The starting design was an antibody Fv modelled against a DUF7723 domain-containing protein from Eubacteriales, with its heavy chain on the target's strands and its light chain mainly beside the N-terminal loop and helix.

Target sequence: MKLQDKKKIADEADMIINGYAFTKKEDKVFVVHLESFHHVAVIFHDNIIETNMDEIECQIVLDYYHKNKEFLEKNYAEVL

Starting design: VH: QITLKESGPTLVKPTQTLTLTCTVSGFSVSSYSVHWIRQPPGKALEWLGVIYLLDNTEYNAAFMSRLTITKDNSKNQVVLTMNNMDPVDTATYYCARFIIEDNLFDYWGQGTLVTVSS VL: DIQMTQSPSSLSASVGDRVTITCKASQDISDYLAWYQQKPGKAPKLLIYDADDRYTGVPDRFSGSGYGTDFTFTISSLQPEDIATYFCQQLYSYPWTFGQGTKLEIK

The predicted pose of the binder on its target:
């Protein structure tokens, strides 16, 4: 992944939690680890459907997602 | 060593149902998504659909009314089912492994030619 | 659906020539574009991903460039073994779509 793509991912993220950038695109949430940019996951209907993360990292990412998923709903974020 | 291999009938009559099996080795279908892609003779490749790690699927809208992709993690197999075959569905069918972090297909099966003819 | 249009549809060149093939997308696909080589009766072989990244083991005479809608694939010095059909694929949005291919022949 190119350096320019890494900056774009961080800048366009809907939320960043402990170094994980979460971006909603249509009905999916894309997750990228900003320090490595090698660890990625795709969340659909509250579950990881595609990833190269291990089980421990997946659980960490899912915990962040569930705790903070209201910030992925654009109506509320636009008010702030 | 990572391999994918498509198997199934090579001749199908119009209106029949095609069932193809992609058998993989060297990786688990529970860890990587597998896509189906076909190529009519002398024409461009057509993406058919994908099955993800937890059996979620997405299909090309042009085929979704007659296309089903399933998998069996214990057998390391992905199954394509396509109903109501027509001569225009004559093609080489491939399964391929997708690498999410690089956004690419790294391994393809050898392909299997399916001819739809009376 | 995103349409991928390649030029030319066929090309004849001599060993050592620089070969250029273009691919145009009907809408912005960022750099989510791959280039493949396909020989008769074989599965596609990935050459370039993310528009300009060479896949592992691909000779450095193969390169790609572009962003958005206009993409270029280049063979810097054509070799006899490069006889094949070359095509692009967008991986920006489903359905993923492919160019119709460029058949490359050696004079």
């Amino acid at each position: 992944m190119k350096l320019q793509d890494k900056k774009k991912i961080a800048d366009e993220a809907d939320m960043i939690i402990n170094g994980y950038a979460f971006t909603k695109k249509e009905d999916k949430v894309f997750v990228v680890h900003l320090e490595s940019f090698h660890h990625v996951a795709v969340i659909f209907h509250d579950n990881i459907i595609e990833t190269n993360m291990d089980e421990i990292e997946c659980q960490i990412v899912l915990d962040y997602y569930h705790k903070n998923k209201e910030f992925l709903e654009k109506n509320y974020a636009e008010v702030l | 060593q990572i391999t994918l291999k498509e198997s199934g009938p090579t001749l199908v009559k119009p209106t029949q149902t095609l069932t193809l099996t992609c058998t993989v080795s060297g990786f688990s279908v529970s860890s990587y998504s597998v896509h189906w892609i076909r190529q009519p003779p002398g024409k461009a490749l057509e993406w058919l659909g994908v099955i993800y790690l937890l059996d979620n699927t997405e299909y090309n809208a042009a085929f979704m009314s007659r296309l089903t992709i399933t998998k069996d993690n214990s057998k390391n197999q992905v199954v394509l089912t396509m109903n109501n075959m027509d001569p225009v569905d004559t093609a080489t069918y491939y399964c391929a492994r997708f690498i999410i972090e690089d956004n690419l297909f790294d391994y393809w099966g050898q392909g299997t030619l399916v001819t739809v003819s009376s | 659906d995103i349409q991928m249009t390649q030029s030319p549809s066929s090309l004849s060149a001599s060993v050592g020539d620089r070969v250029t093939i273009t691919c145009k997308a009907s809408q912005d696909i960022s750099d989510y574009l791959a280039w493949y080589q396909q020989k008769p009766g074989k599965a596609p072989k990935l050459l370039i991903y993310d528009a300009d990244d060479r896949y592992t083991g691909v000779p450095d005479r193969f390169s790609g460039s572009g962003y958005g809608t206009d993409f270029t694939f280049t063979i810097s010095s054509l070799q006899p073994e490069d006889i094949a059909t070359y095509f692009c694929q967008q991986l920006y949005s489903y359905p993923w779509t492919f160019g119709q291919g460029t058949k490359l022949e050696i004079k």

Residues are numbered sequentially along each chain. Heavy Y52, L53, N56 and I100 gathered around target I49 and E50, heavy S33 hydrogen-bonded to target E50, and heavy E58 paired with target K28. Light D31, D52 and D53 formed salt bridges with target K2. All structures and effects on binding described here are computed estimates, presumably reasonable but not measured. Each round modified the template, the best design up to that point.

Round 1 tested heavy L53Q + heavy I100T + light S30H. Heavy L53 had shared a backbone hydrogen bond with target I49, heavy I100 had lain against target V40, V42, E50 and T51, and light S30 had grazed target K8. Following these mutations, the target was predicted to be bound far worse than by the template. No reliable pose emerged. Making two hydrophobic contact residues polar was a plausible cause, though the mutations were not separated.

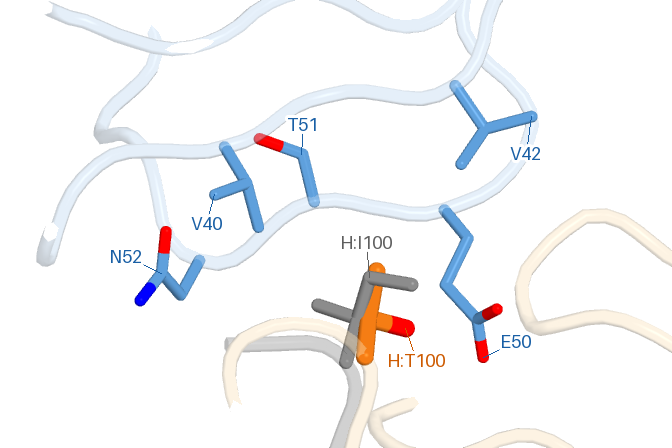
Heavy I100T near target V40, V42, E50 and T51, with the old side chain gray, the new one orange and target residues blue. Dashes in these pictures mark polar contacts in a single prediction; the discussion ignores those that don't recur across predictions.

Round 2 combined heavy S33K + F98N + E101T. The serine had hydrogen-bonded to target E50, the phenylalanine had brushed it, and the glutamate had rested on target N52. The computed effect was to weaken binding greatly. The complex could not be placed with confidence, leaving the responsible mutation unclear.

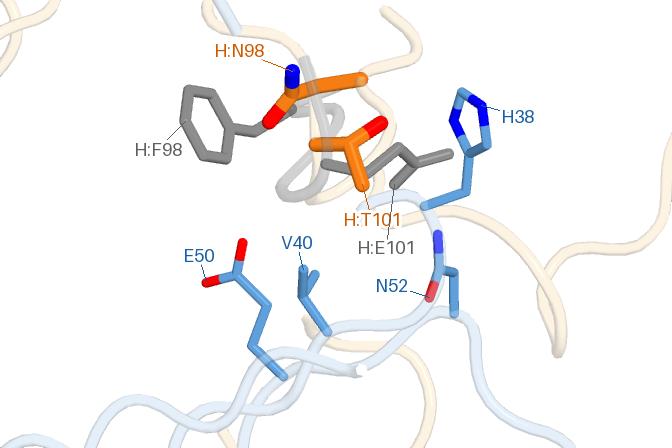
Heavy E101T and F98N near target H38, V40, E50 and N52.

Round 3 introduced heavy N56R, replacing a CDR-H2 asparagine that lay on target I49. In modelled binding, the variant was severely impaired. Its pose was uncertain, but a long, positive side chain may have been unwelcome near target K28.

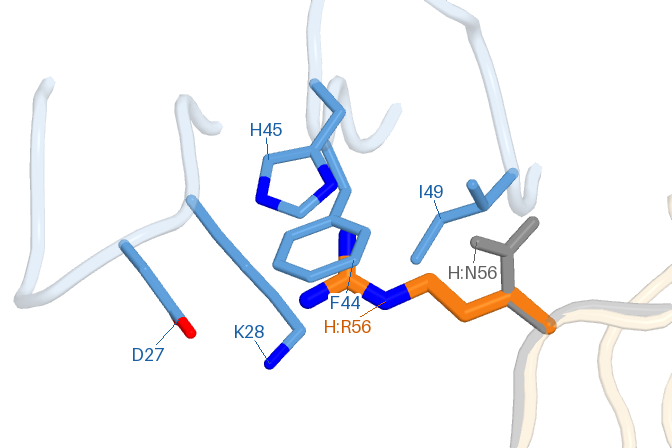
Heavy N56R, overlaid on the template's pose, near target K28, F44 and I49.

Round 4 tried heavy L53T + N56H + E58D. The leucine had touched target I49 and E50, the asparagine I49, and the glutamate K28. Predicted affinity was roughly at parity, and the template was kept. Heavy H56 reached target F44 as well as I49, heavy D58 retained the salt bridge, and the backbone bond to target I49 passed to heavy L54. Contacts with target T51, N52 and K8 were lost, perhaps offsetting the gains.

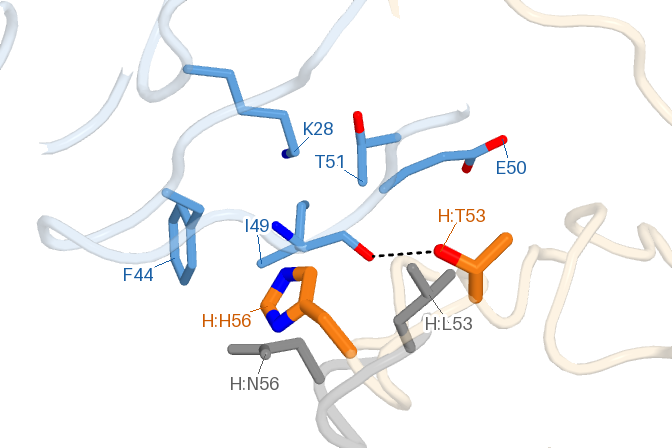
Heavy L53T and N56H near target F44, I49 and E50.

Round 5 paired heavy S33F + light S30D, replacing serines that had respectively hydrogen-bonded to target E50 and skimmed target K8. The target was expected to be held far less well. No dependable pose resulted. As with lysine in round 2, a large residue at heavy 33 may have crowded target E50, although neither mutation was tested alone.

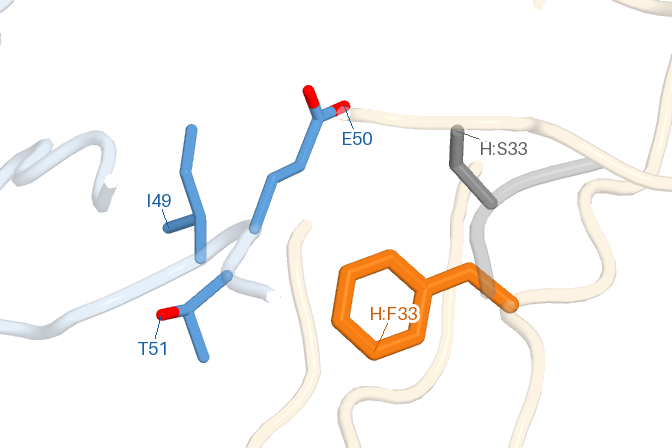
Heavy S33F near target I49, E50 and T51.

Round 6 made heavy N56Q + light Y92E. The asparagine had contacted target I49, and the CDR-L3 tyrosine had made a backbone hydrogen bond with target K25. The pair strengthened predicted binding, and this variant became the template. Heavy Q56 lay against target F44, while light E92 formed a salt bridge with target K25. Longer reach, complementary charge or both could have helped.

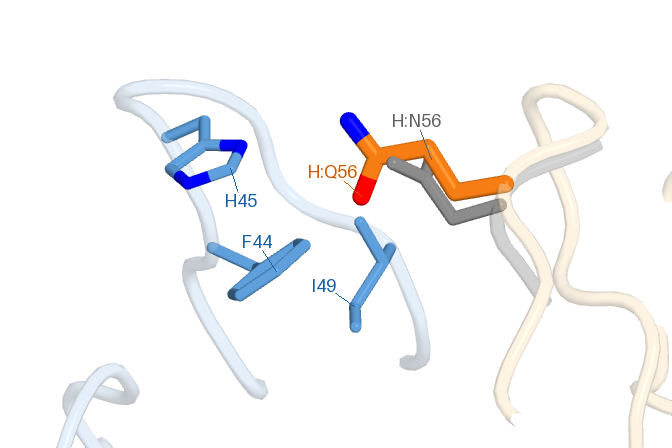
Heavy N56Q near target F44, H45 and I49.

Round 7 applied heavy F98K + E101Q in CDR-H3, where the phenylalanine had just reached target E50 and the glutamate had leaned on target H38 and N52. Computed binding was badly impaired, with no trustworthy pose. Round 2 had altered the same positions, suggesting that the ring, perhaps as a support for the loop, or the acidic side chain mattered.

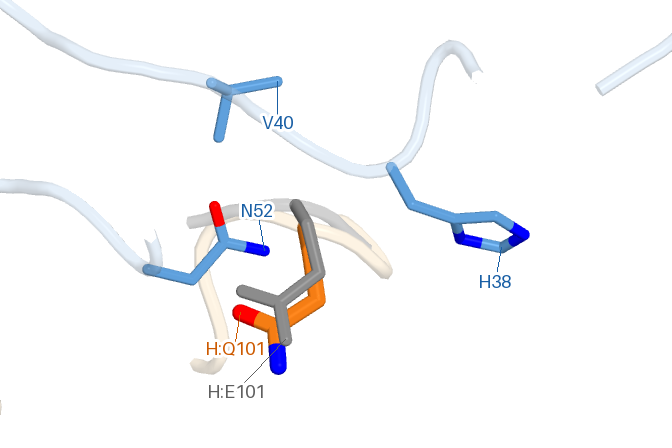
Heavy E101Q near target H38, V40 and N52.

Round 8 examined heavy E58T, at the salt bridge to target K28. A large loss of affinity was predicted. The pose was unresolved, but short, neutral threonine presumably could not replace the charge pair.

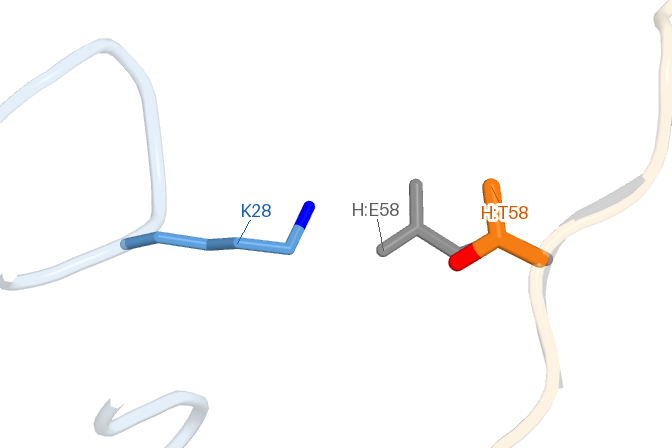
Heavy E58T, overlaid on the template's pose, near target K28.

Round 9 introduced light D31S in CDR-L1. The aspartate had paired with target K2 but also sat close to the like-charged target D5. Following this mutation, the target was predicted to be bound better, and the variant became the template. Light S31 touched target K2 and hydrogen-bonded to D5, probably turning a repulsion into a favorable contact. Elsewhere, light D50 gained bonds to target M1 and K2, and heavy Y52 to target K28, while the light E92 salt bridge was among the contacts lost.

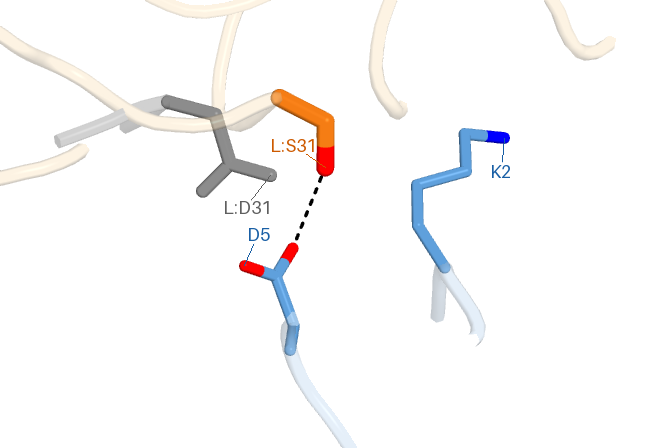
Light D31S near target K2 and D5.

Round 10 combined heavy L54F + heavy E58D + light D50Q. The leucine had rested on target N47, the glutamate had paired with target K28, and the aspartate had engaged target M1 and K2. Together the mutations strengthened modelled binding, and all were carried forward. Heavy F54 only grazed target I48 and I49, heavy D58 kept the salt bridge, and light Q50 retained just a backbone hydrogen bond with target K2. Target K8 gained a salt bridge from light D28 and a hydrogen bond from light S30, so the benefit may have been indirect. No single mutation could be credited.

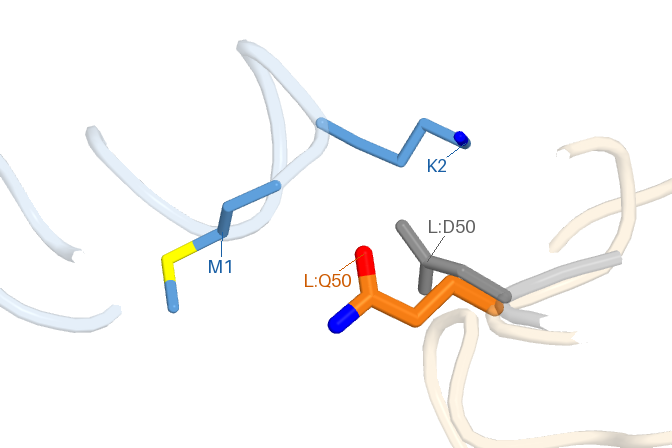
Light D50Q near target M1 and K2.

Round 11 tested light S30N, at the hydrogen bond to target K8. In predicted binding the variant was essentially unchanged, and the template stayed. Asparagine made the same bond, so either small polar residue seemed adequate.

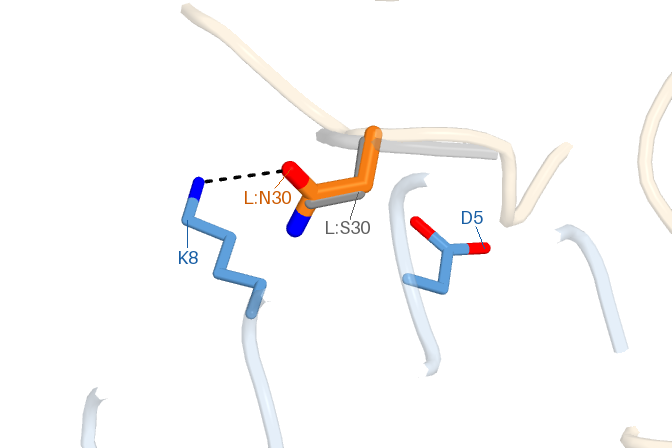
Light S30N near target D5 and K8.

Round 12 paired heavy Y52W + light E92S. The tyrosine had lain across target K28, I49 and E50, whereas the glutamate by now scarcely reached target K25. Computed affinity fell steeply. Heavy W52 kept target I49 and E50 but lost K28, and light S92 made a backbone hydrogen bond with target K25. New packing by heavy F54 and light Y94 did not compensate. A poorer fit of the larger ring, or less negative charge near the target's lysines, may have been responsible.

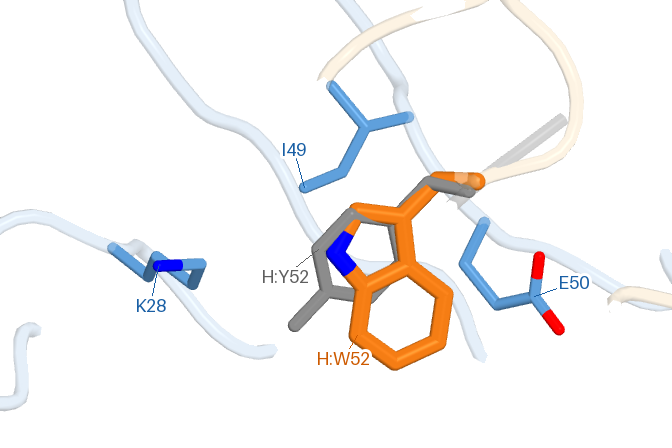
Heavy Y52W near target K28, I49 and E50.

Round 13 made heavy D58K, replacing the aspartate paired with target K28. The target was expected to be bound far more weakly than by the template. The new lysine sat close to target K28, presumably exchanging attraction for repulsion, in keeping with round 8.

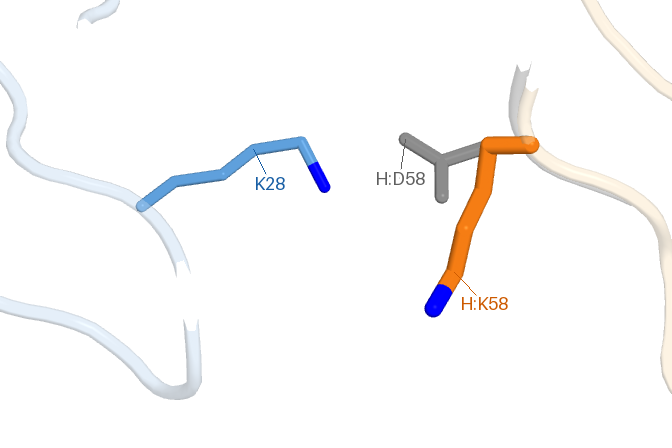
Heavy D58K near target K28.

Round 14 tried heavy F54Y, where the ring had lightly touched target I48 and I49. The mutation left predicted binding about where it was and was not adopted. Tyrosine merely brushed target I48, suggesting that its hydroxyl had little to engage.

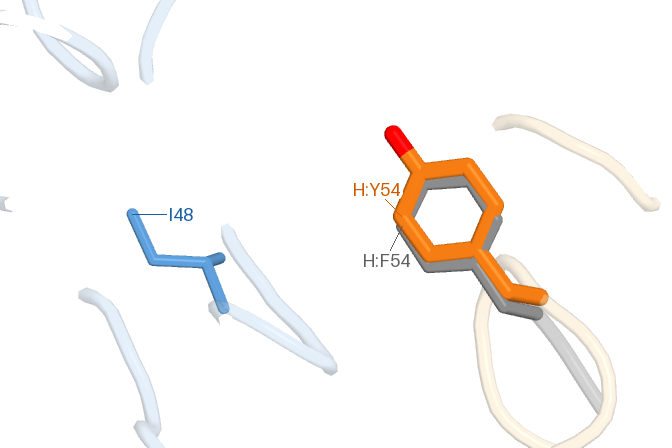
Heavy F54Y near target I48.

Round 15 examined heavy Y52I, replacing the ring that spanned target K28, I49 and E50. Modelled binding was greatly impaired. Isoleucine reached only target I49, and heavy L53 lost its contact with target E50, although heavy F54 gained one with N47. A branched aliphatic side chain apparently could not cover the same surface as tyrosine.

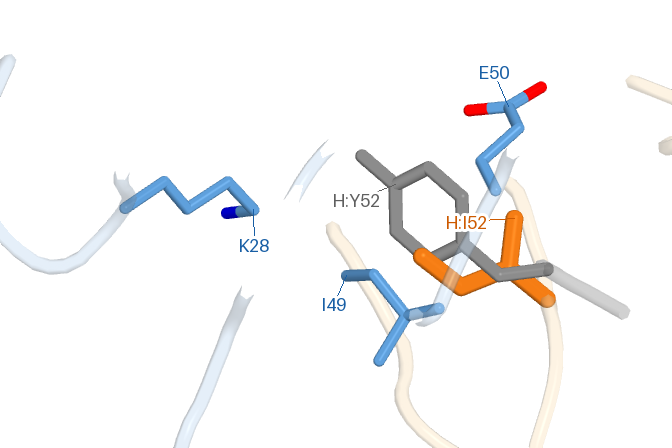
Heavy Y52I near target K28, I49 and E50.

Round 16 introduced heavy E101Y, where glutamate had contacted target H38 and N52. The variant showed a loss of predicted affinity. Tyrosine retained only target H38, so losing the N52 contact or the negative charge was a likely cause.

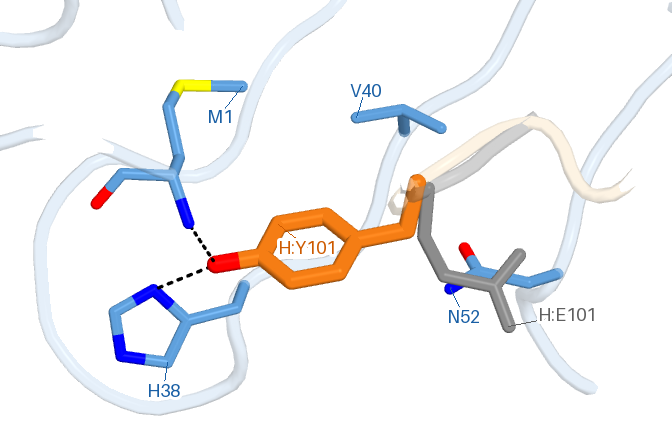
Heavy E101Y near target H38, V40 and N52.

The best design overall was the round 10 variant, predicted to bind far better than the start. It carried heavy L54F + N56Q + E58D and light D31S + D50Q + Y92E.

Final design: VH: QITLKESGPTLVKPTQTLTLTCTVSGFSVSSYSVHWIRQPPGKALEWLGVIYLFDQTDYNAAFMSRLTITKDNSKNQVVLTMNNMDPVDTATYYCARFIIEDNLFDYWGQGTLVTVSS VL: DIQMTQSPSSLSASVGDRVTITCKASQDISSYLAWYQQKPGKAPKLLIYQADDRYTGVPDRFSGSGYGTDFTFTISSLQPEDIATYFCQQLESYPWTFGQGTKLEIK

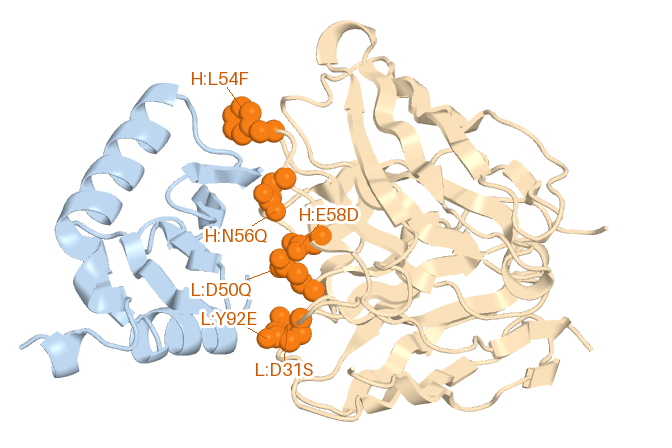
The whole final complex, with the target pale blue, the binder pale orange and side chains that differ from the start as orange spheres.

Taken together, the predictions favored a heavy chain that covered target I49 and E50 and offered an acid to target K28. The clearest preferences were aspartate or glutamate at heavy 58, rather than threonine or lysine, and tyrosine at heavy 52. At heavy 56, glutamine suited target F44 and I49, while arginine was one to avoid. Glutamate was preferred to tyrosine at heavy 101, beside target H38 and N52. Combined mutations argued, less firmly, for keeping a small hydrogen-bonding residue at heavy 33 and hydrophobic ones at heavy 98 and 100.

On the light chain, the predictions favored a small, neutral hydrogen-bonding residue at position 31, avoiding an acid next to target D5. The best model placed its acids by the target's lysines, with light D52 and D53 at K2 and light D28 at K8, though these were never varied. Light 30 accepted serine or asparagine, and heavy 54, at the edge of the interface, accepted phenylalanine or tyrosine.